# Side-chain edits in a minibinder for a DjlA domain protein

The target was the co-chaperone DjlA N-terminal domain-containing protein from Cyanophyceae.

Target sequence: MREKLRLSLSEIAKEDVTQNEREAIIELMMMVMYSDKTLKLTEDEAIKEYASSIEWESPLSLEFYFAKVTPKIRTALSNDEKMHVFLKDINSRIETEVVKAQVLLVCNDLAMADAEFSAEEKDLLKNISQVFQIN

Starting binder sequence: SDEEEANDLSPAAIEKRKRNLRRTLRILRRWAKMVKTPEGAKELKKKLSDGALMNLLTKALKKATKFVEPDIADEAKEAKALLKLVAKKLKAVQ

Here is the predicted structure of the unmutated complex.
Amino acid sequence: MREKLRLSLSEIAKEDVTQNEREAIIELMMMVMYSDKTLKLTEDEAIKEYASSIEWESPLSLEFYFAKVTPKIRTALSNDEKMHVFLKDINSRIETEVVKAQVLLVCNDLAMADAEFSAEEKDLLKNISQVFQIN
Amino acid sequence: SDEEEANDLSPAAIEKRKRNLRRTLRILRRWAKMVKTPEGAKELKKKLSDGALMNLLTKALKKATKFVEPDIADEAKEAKALLKLVAKKLKAVQ
């Protein structure tokens, strides 16, 4: 599971994304991971490894950044309206259709890598797909 | 409009289109390998279930090949052919 996730994330080449896009991608990955209440340790580490493998250009340390965005993501997962606001924000921060396609592939792989593919994850993937096609 | 077309011809825009074409081609080459078998085509169709990925790649390829420089013409031709091949194979999946 961890190695499949790392390989999926490596498909998003660091030279083709800005720092703003990197943040949006990481936030979306965390949302997908946190939609399954049982998954925290292995997938959290894979996301941190991806963030470390790209050139992190923010003045915020990765550790502080994760602490900042985790409550935001949990709030977005608690309410459909907040989820859509969050997803529309993510969509606006990813500028390129091929990058959106790569991100959606990674999201699908993350959800399928779980031992349990929940109704919550299926619904979230549908919403991501719909929002990414708005542009 | 004329401003939009002038921006599309800038050196930065040209390089961005070349990079996006090569990214799109890499994805399509991988998918073309998957659809060589019925099992791979079925797996890929499962991942593409709502058509969003095909729509996004179609848009990406259209934008990346709007103005094709001679040095990427073969890559653009290959990418367009592979997109059609993958779409055909996915339609054939039961």

Every structure and outcome here came from computation, not from measurement in an assay.

## Round 1

The binder received methionine in place of Leu56, a helix 4 residue that lay against the target's Glu97, Lys100, Ala101 and Phe132. Predicted affinity fell sharply, and the starting design remained the incumbent. No reliable binding pose emerged, perhaps because flexible methionine filled this site less well than a branched side chain.

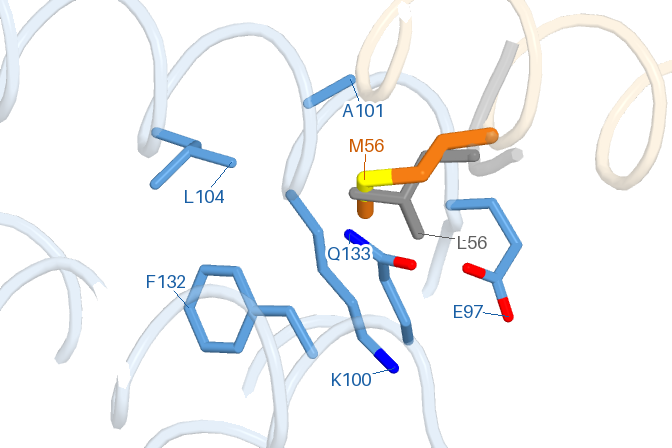
Methionine (orange) in place of Leu56 (gray), with target residues in blue, including Lys100, Ala101 and Phe132. Each close-up shows one of several predicted models, with close polar atoms joined by dashes; the text follows the consensus of the predictions, so the two can differ.

## Round 2

Three edits came together: leucine in place of Arg30, isoleucine in place of Glu43 and asparagine in place of Ala52. Arg30 had formed a salt bridge with target Glu11, Glu43 had lacked a steady partner, and Ala52 had touched target Gln133. The set brought a large predicted loss. The binder could not be placed with confidence, and removal of the salt bridge was only one possible cause.

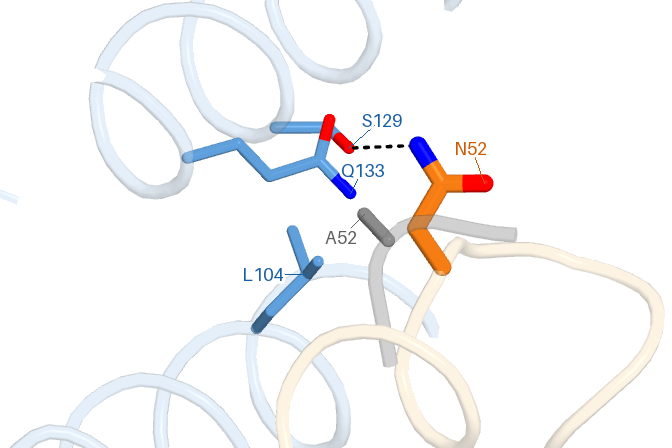
Asparagine in place of Ala52, near target Leu104, Ser129 and Gln133.

## Round 3

This variant carried alanine in place of Arg19 and arginine in place of both Leu53 and Ala60. On the target, Arg19 had paired with Asp16, Leu53 had covered Ala101, Leu104 and Leu105, and Ala60 had met Glu97 and Val98. Computed binding went down steeply. The pose was uncertain; forcing charge onto a hydrophobic patch plausibly contributed.

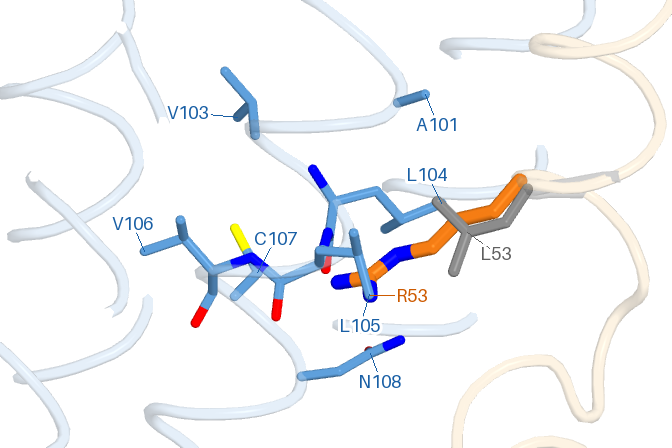
Arginine in place of Leu53, laid onto the incumbent's pose beside target Ala101, Leu104 and Leu105.

## Round 4

The edit was leucine in place of Ser49, a binder loop residue with no lasting target contact. Predicted affinity rose, and the variant became the incumbent. Leu49 reached target Leu104 and Leu125, while binder Arg23 and Arg26 gained salt bridges to target Glu15. Burying more nonpolar surface probably helped outweigh the hydrogen bonds lost to target Asn108 and Ser129.

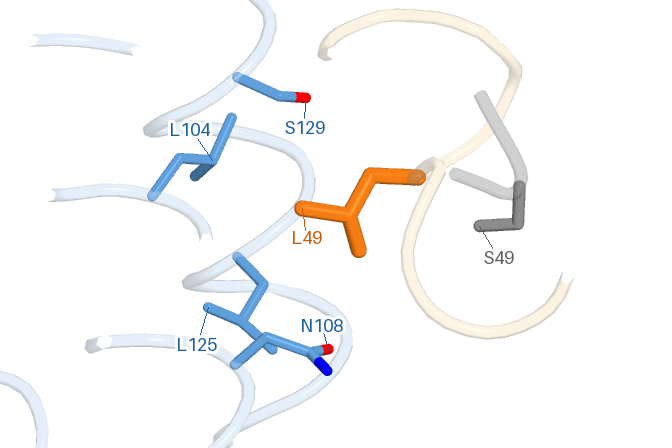
Leucine in place of Ser49, near target Leu104, Asn108, Leu125 and Ser129.

## Round 5

Lysine was tried in place of Leu56, which sat among target Glu97, Lys100, Ala101 and Phe132. Predicted binding was reduced. The pose shifted and Lys56 lay against target Gln133 instead, suggesting that its charge was poorly suited to the site leucine had filled.

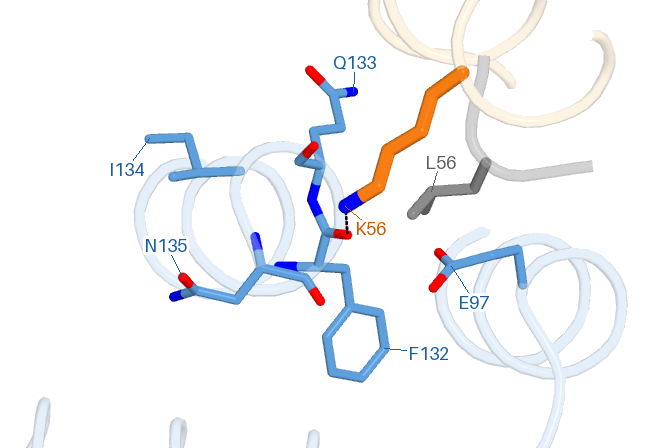
Lysine in place of Leu56, with the old binder laid onto the new pose near target Glu97, Phe132 and Gln133.

## Round 6

The binder took tyrosine in place of both Arg23 and Arg30, and asparagine in place of Leu57. The helix 2 arginines had paired with target Glu15 and Glu11, respectively, and Leu57 had touched target Ala101. The combination was predicted to be severely damaging. No dependable complex was modelled, so lost charge pairing could not be distinguished from lost hydrophobic contact as the cause.

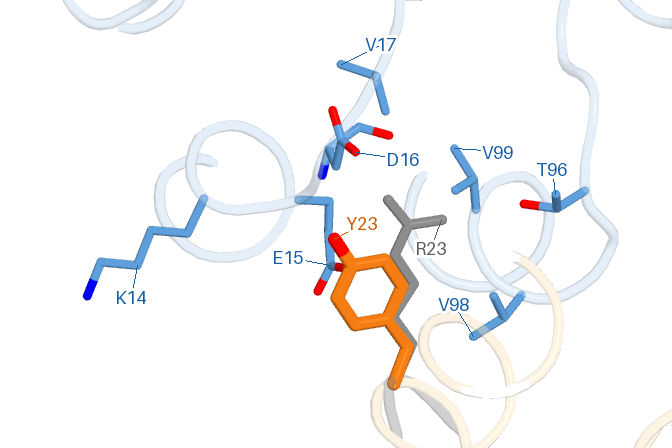
Tyrosine in place of Arg23, laid onto the incumbent's pose near target Glu15, Asp16 and Val98.

## Round 7

This round combined threonine in place of Lys47, lysine in place of Leu57 and arginine in place of Lys59. Lys47 had touched target Leu105 and paired with Asp109; Leu57 had met target Ala101, and Lys59 target Glu97 and Gln133. A large predicted loss followed, without a trustworthy pose. Both variants with a polar residue at position 57 had fared badly, hinting at a hydrophobic requirement that neither isolated.

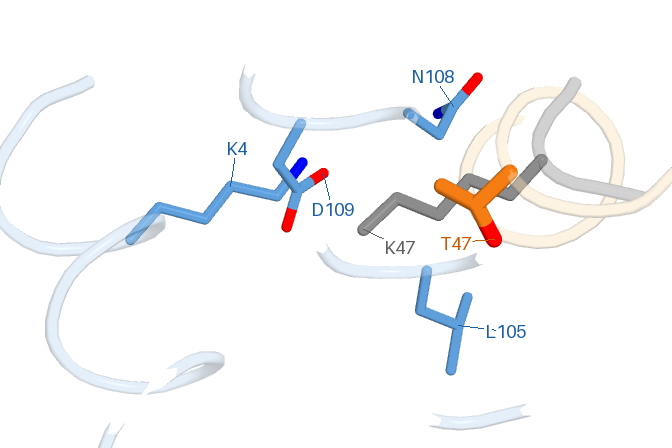
Threonine in place of Lys47, laid onto the incumbent's pose near target Leu105, Asn108 and Asp109.

## Round 8

The edits were tyrosine in place of Arg23, isoleucine in place of Leu56 and histidine in place of Lys59. On the target, Arg23 had engaged Glu15 and Val98, Leu56 the site around Ala101, and Lys59 Glu97 and Gln133. Predicted binding was essentially unchanged, and the incumbent stayed. Tyr23 lay against target Ala13 and Val98, Ile56 retained target Ala101 and Phe132, and His59 still met target Glu97. Nonpolar packing may have offset the lost salt bridges to target Glu15.

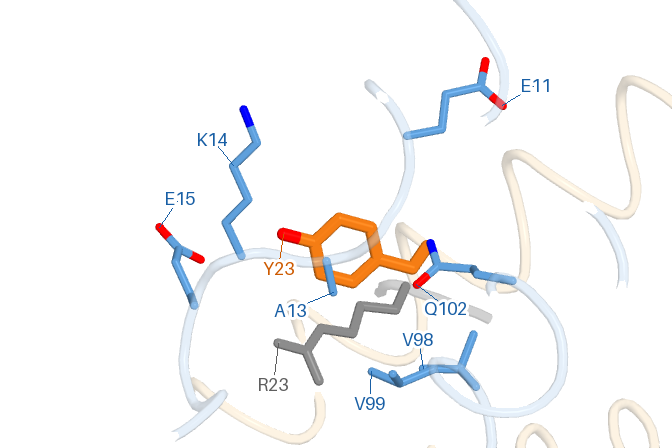
Tyrosine in place of Arg23, near target Ala13, Glu15 and Val98.

## Round 9

Helix 2 received phenylalanine in place of Thr24, which had only grazed target Val98. Computed binding went far down. With no credible pose to inspect, crowding by the much larger ring remained a conjecture.

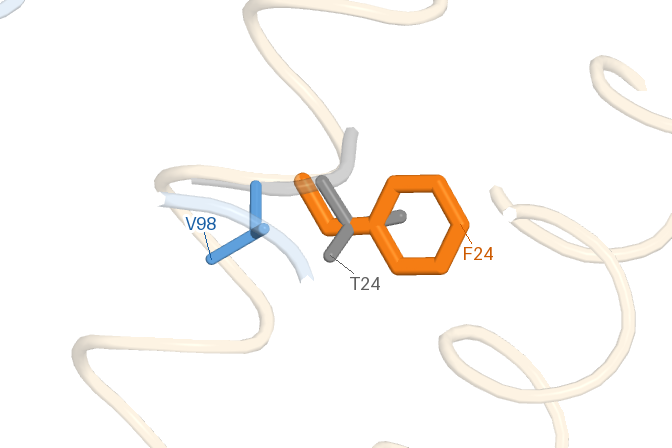
Phenylalanine in place of Thr24, laid onto the incumbent's pose beside target Val98.

## Round 10

The binder carried methionine in place of Lys46, valine in place of Leu53 and leucine in place of Lys63. Lys46 had held no steady contact, Leu53 had covered target Ala101, Leu104 and Leu105, and Lys63 had paired with target Glu97. The result was a predicted gain, and all three edits entered the incumbent.

Val53 kept leucine's partners, while Met46 and Leu63 merely brushed target Met112 and Glu97. Binder Lys47 and Leu49 both picked up target Asn108. The smaller valine may have let these neighbors settle closer, although no edit could be credited alone.

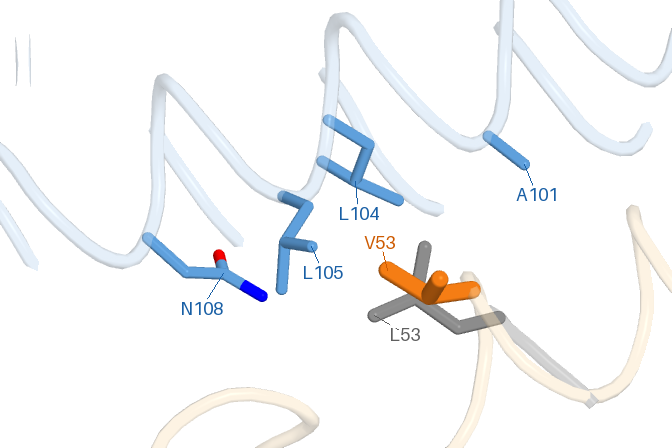
Valine in place of Leu53, near target Ala101, Leu104, Leu105 and Asn108.

## Round 11

Phenylalanine went in place of Leu56, then in contact with target Lys100, Ala101, Phe132 and Gln133. Predicted affinity fell heavily. The ring rested on target Glu97, Gln133 and Ile134, apparently too bulky for the space beside Ala101.

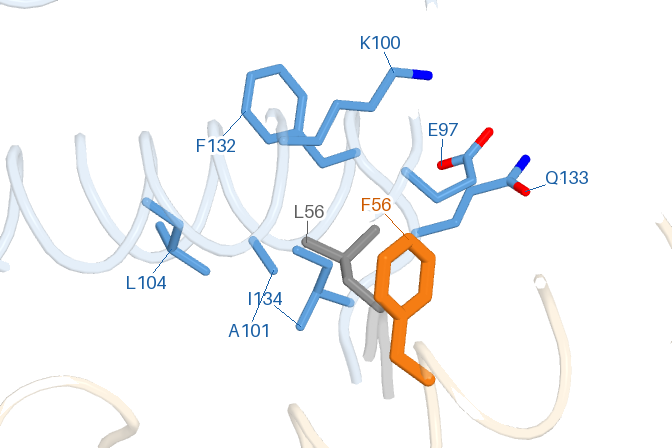
Phenylalanine in place of Leu56, near target Glu97, Ala101, Phe132, Gln133 and Ile134.

## Round 12

Helix 1 took glutamate in place of Asp2, which had sat near the like charge of target Glu97. Computed binding went up, making this the incumbent. Glu2 remained near that charge but touched target Thr96 and hydrogen-bonded to the Glu97 backbone, probably thanks to its longer reach. Binder Glu43 also regained a salt bridge with target Lys4.

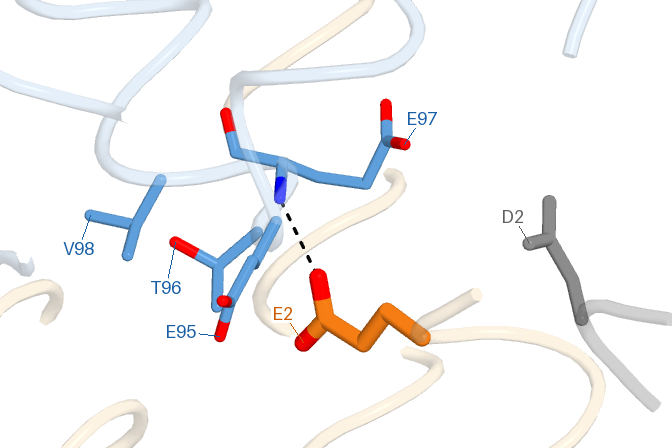
Glutamate in place of Asp2, with the old binder laid onto the new pose near target Thr96 and Glu97.

## Round 13

The edit put leucine in place of Ala60, where helix 4 rested on target Glu97 and Val98. Predicted binding was greatly reduced. As with the earlier variant bearing arginine here, no convincing pose was found, suggesting room for only a small side chain.

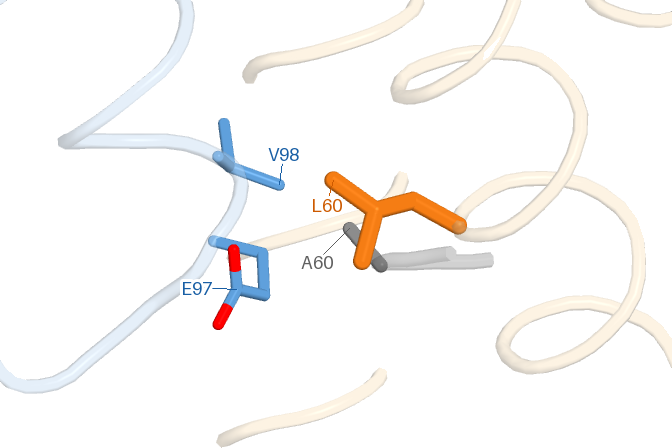
Leucine in place of Ala60, near target Glu97 and Val98.

## Round 14

Proline was tried in place of Arg26, a helix 2 salt-bridge partner of target Glu15. The edit was predicted to be highly damaging. Pro26 found no stable partner, and binder Glu2 lost its hold on target Thr96 and Glu97. Besides removing the charge, proline may have distorted the helix, since it lacks a backbone hydrogen-bond donor.

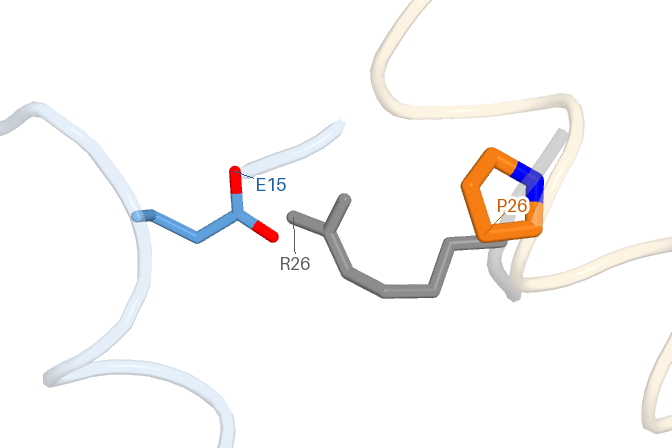
Proline in place of Arg26, near target Glu15.

## Round 15

This variant had leucine in place of both Lys47 and Val53, and asparagine in place of Ala52. On the target, Lys47 had engaged Leu105, Asn108 and Asp109, Val53 the patch around Leu104, and Ala52 Ser129. The set was predicted to be tolerated, without displacing the incumbent. Leu47 kept target Asn108, Leu53 covered the same patch, and Asn52 hydrogen-bonded to target Ser129 and Gln133. Those bonds possibly balanced the lost salt bridge to target Asp109.

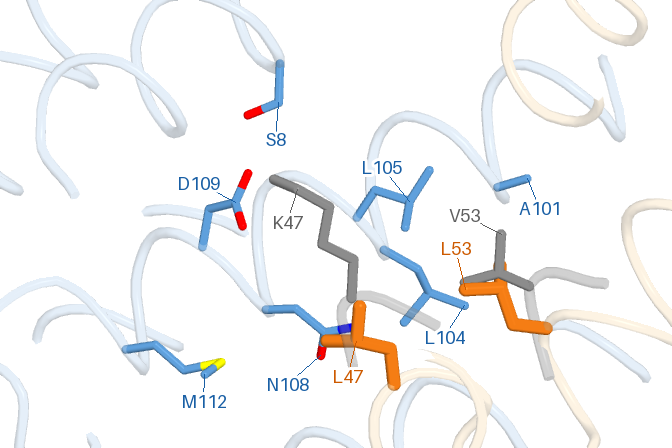
Leucine in place of both Val53 and Lys47, near target Leu104, Leu105, Asn108 and Asp109.

## Round 16

The binder received isoleucine in place of Val53, which faced target Ala101, Leu104 and Leu105. Predicted affinity fell. Ile53 kept those partners, but binder Lys47 lost its backbone hydrogen bond to target Asn108. Because the preceding variant had accommodated leucine, shape seemed a likelier cause than size alone.

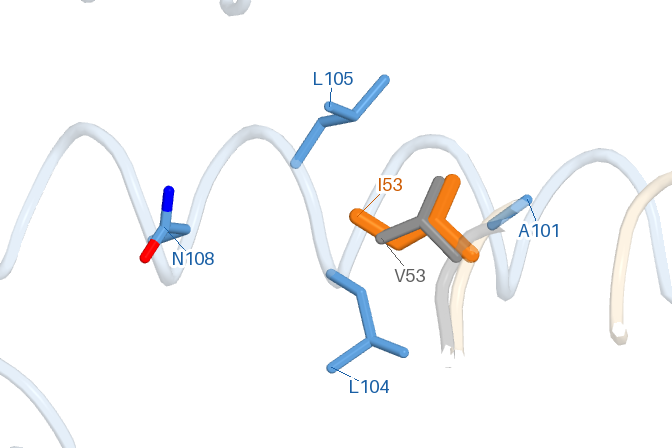
Isoleucine in place of Val53, near target Ala101, Leu104, Leu105 and Asn108.

## Round 17

Helix 4 took histidine in place of Lys59, which had lain along target Glu97. The outcome was a predicted loss. His59 actually added a hydrogen bond to Glu97, so its own contacts did not explain the result. Contacts lost elsewhere, with target Asn108 and Ala101, may have mattered more.

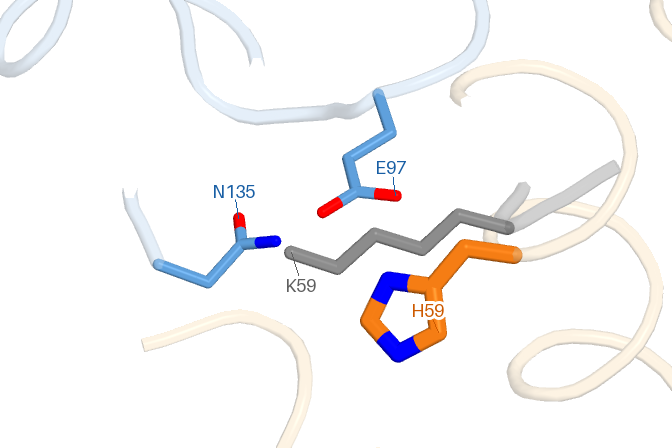
Histidine in place of Lys59, near target Glu97 and Asn135.

## The final design and what the predictions favored

The best design was the incumbent from round 12, with predicted binding far above that of the start. It carried Glu2, Met46, Leu49, Val53 and Leu63.

Final binder sequence: SEEEEANDLSPAAIEKRKRNLRRTLRILRRWAKMVKTPEGAKELKMKLLDGAVMNLLTKALKLATKFVEPDIADEAKEAKALLKLVAKKLKAVQ

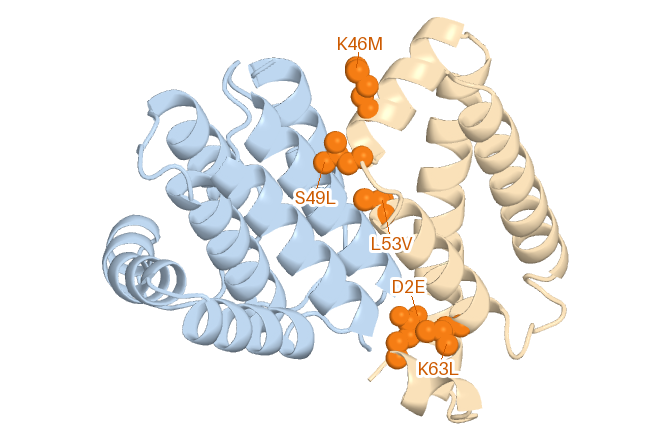
The final complex, with the target pale blue, the binder pale orange and side chains that differ from the start as orange spheres.

The predictions favored a closely fitted aliphatic core on binder helix 4, facing target Ala101, Leu104, Leu105 and Phe132. That meant valine or leucine at position 53, leucine at 56 (isoleucine was tolerated in combination), probably a hydrophobic residue at 57, and small alanine at 60. Leucine at loop position 49 extended this surface, finally meeting target Asn108, Met112 and Phe117.

Around the core, the favored design matched charges: binder Arg23 and Arg26 with target Glu15, Arg30 with target Glu11, Lys47 with target Asp109, and Glu43 with target Lys4. Some of these pairs could be traded for other contacts without a predicted loss. Glutamate was preferred to aspartate at binder position 2, and lysine to histidine at 59.

In the binder, the predictions argued against methionine, lysine or phenylalanine at 56, isoleucine at 53, bulk at 24 or 60, and proline at 26. Less certainly, since the evidence came from combined edits, they also disfavored charge at 53 and polar residues at 57.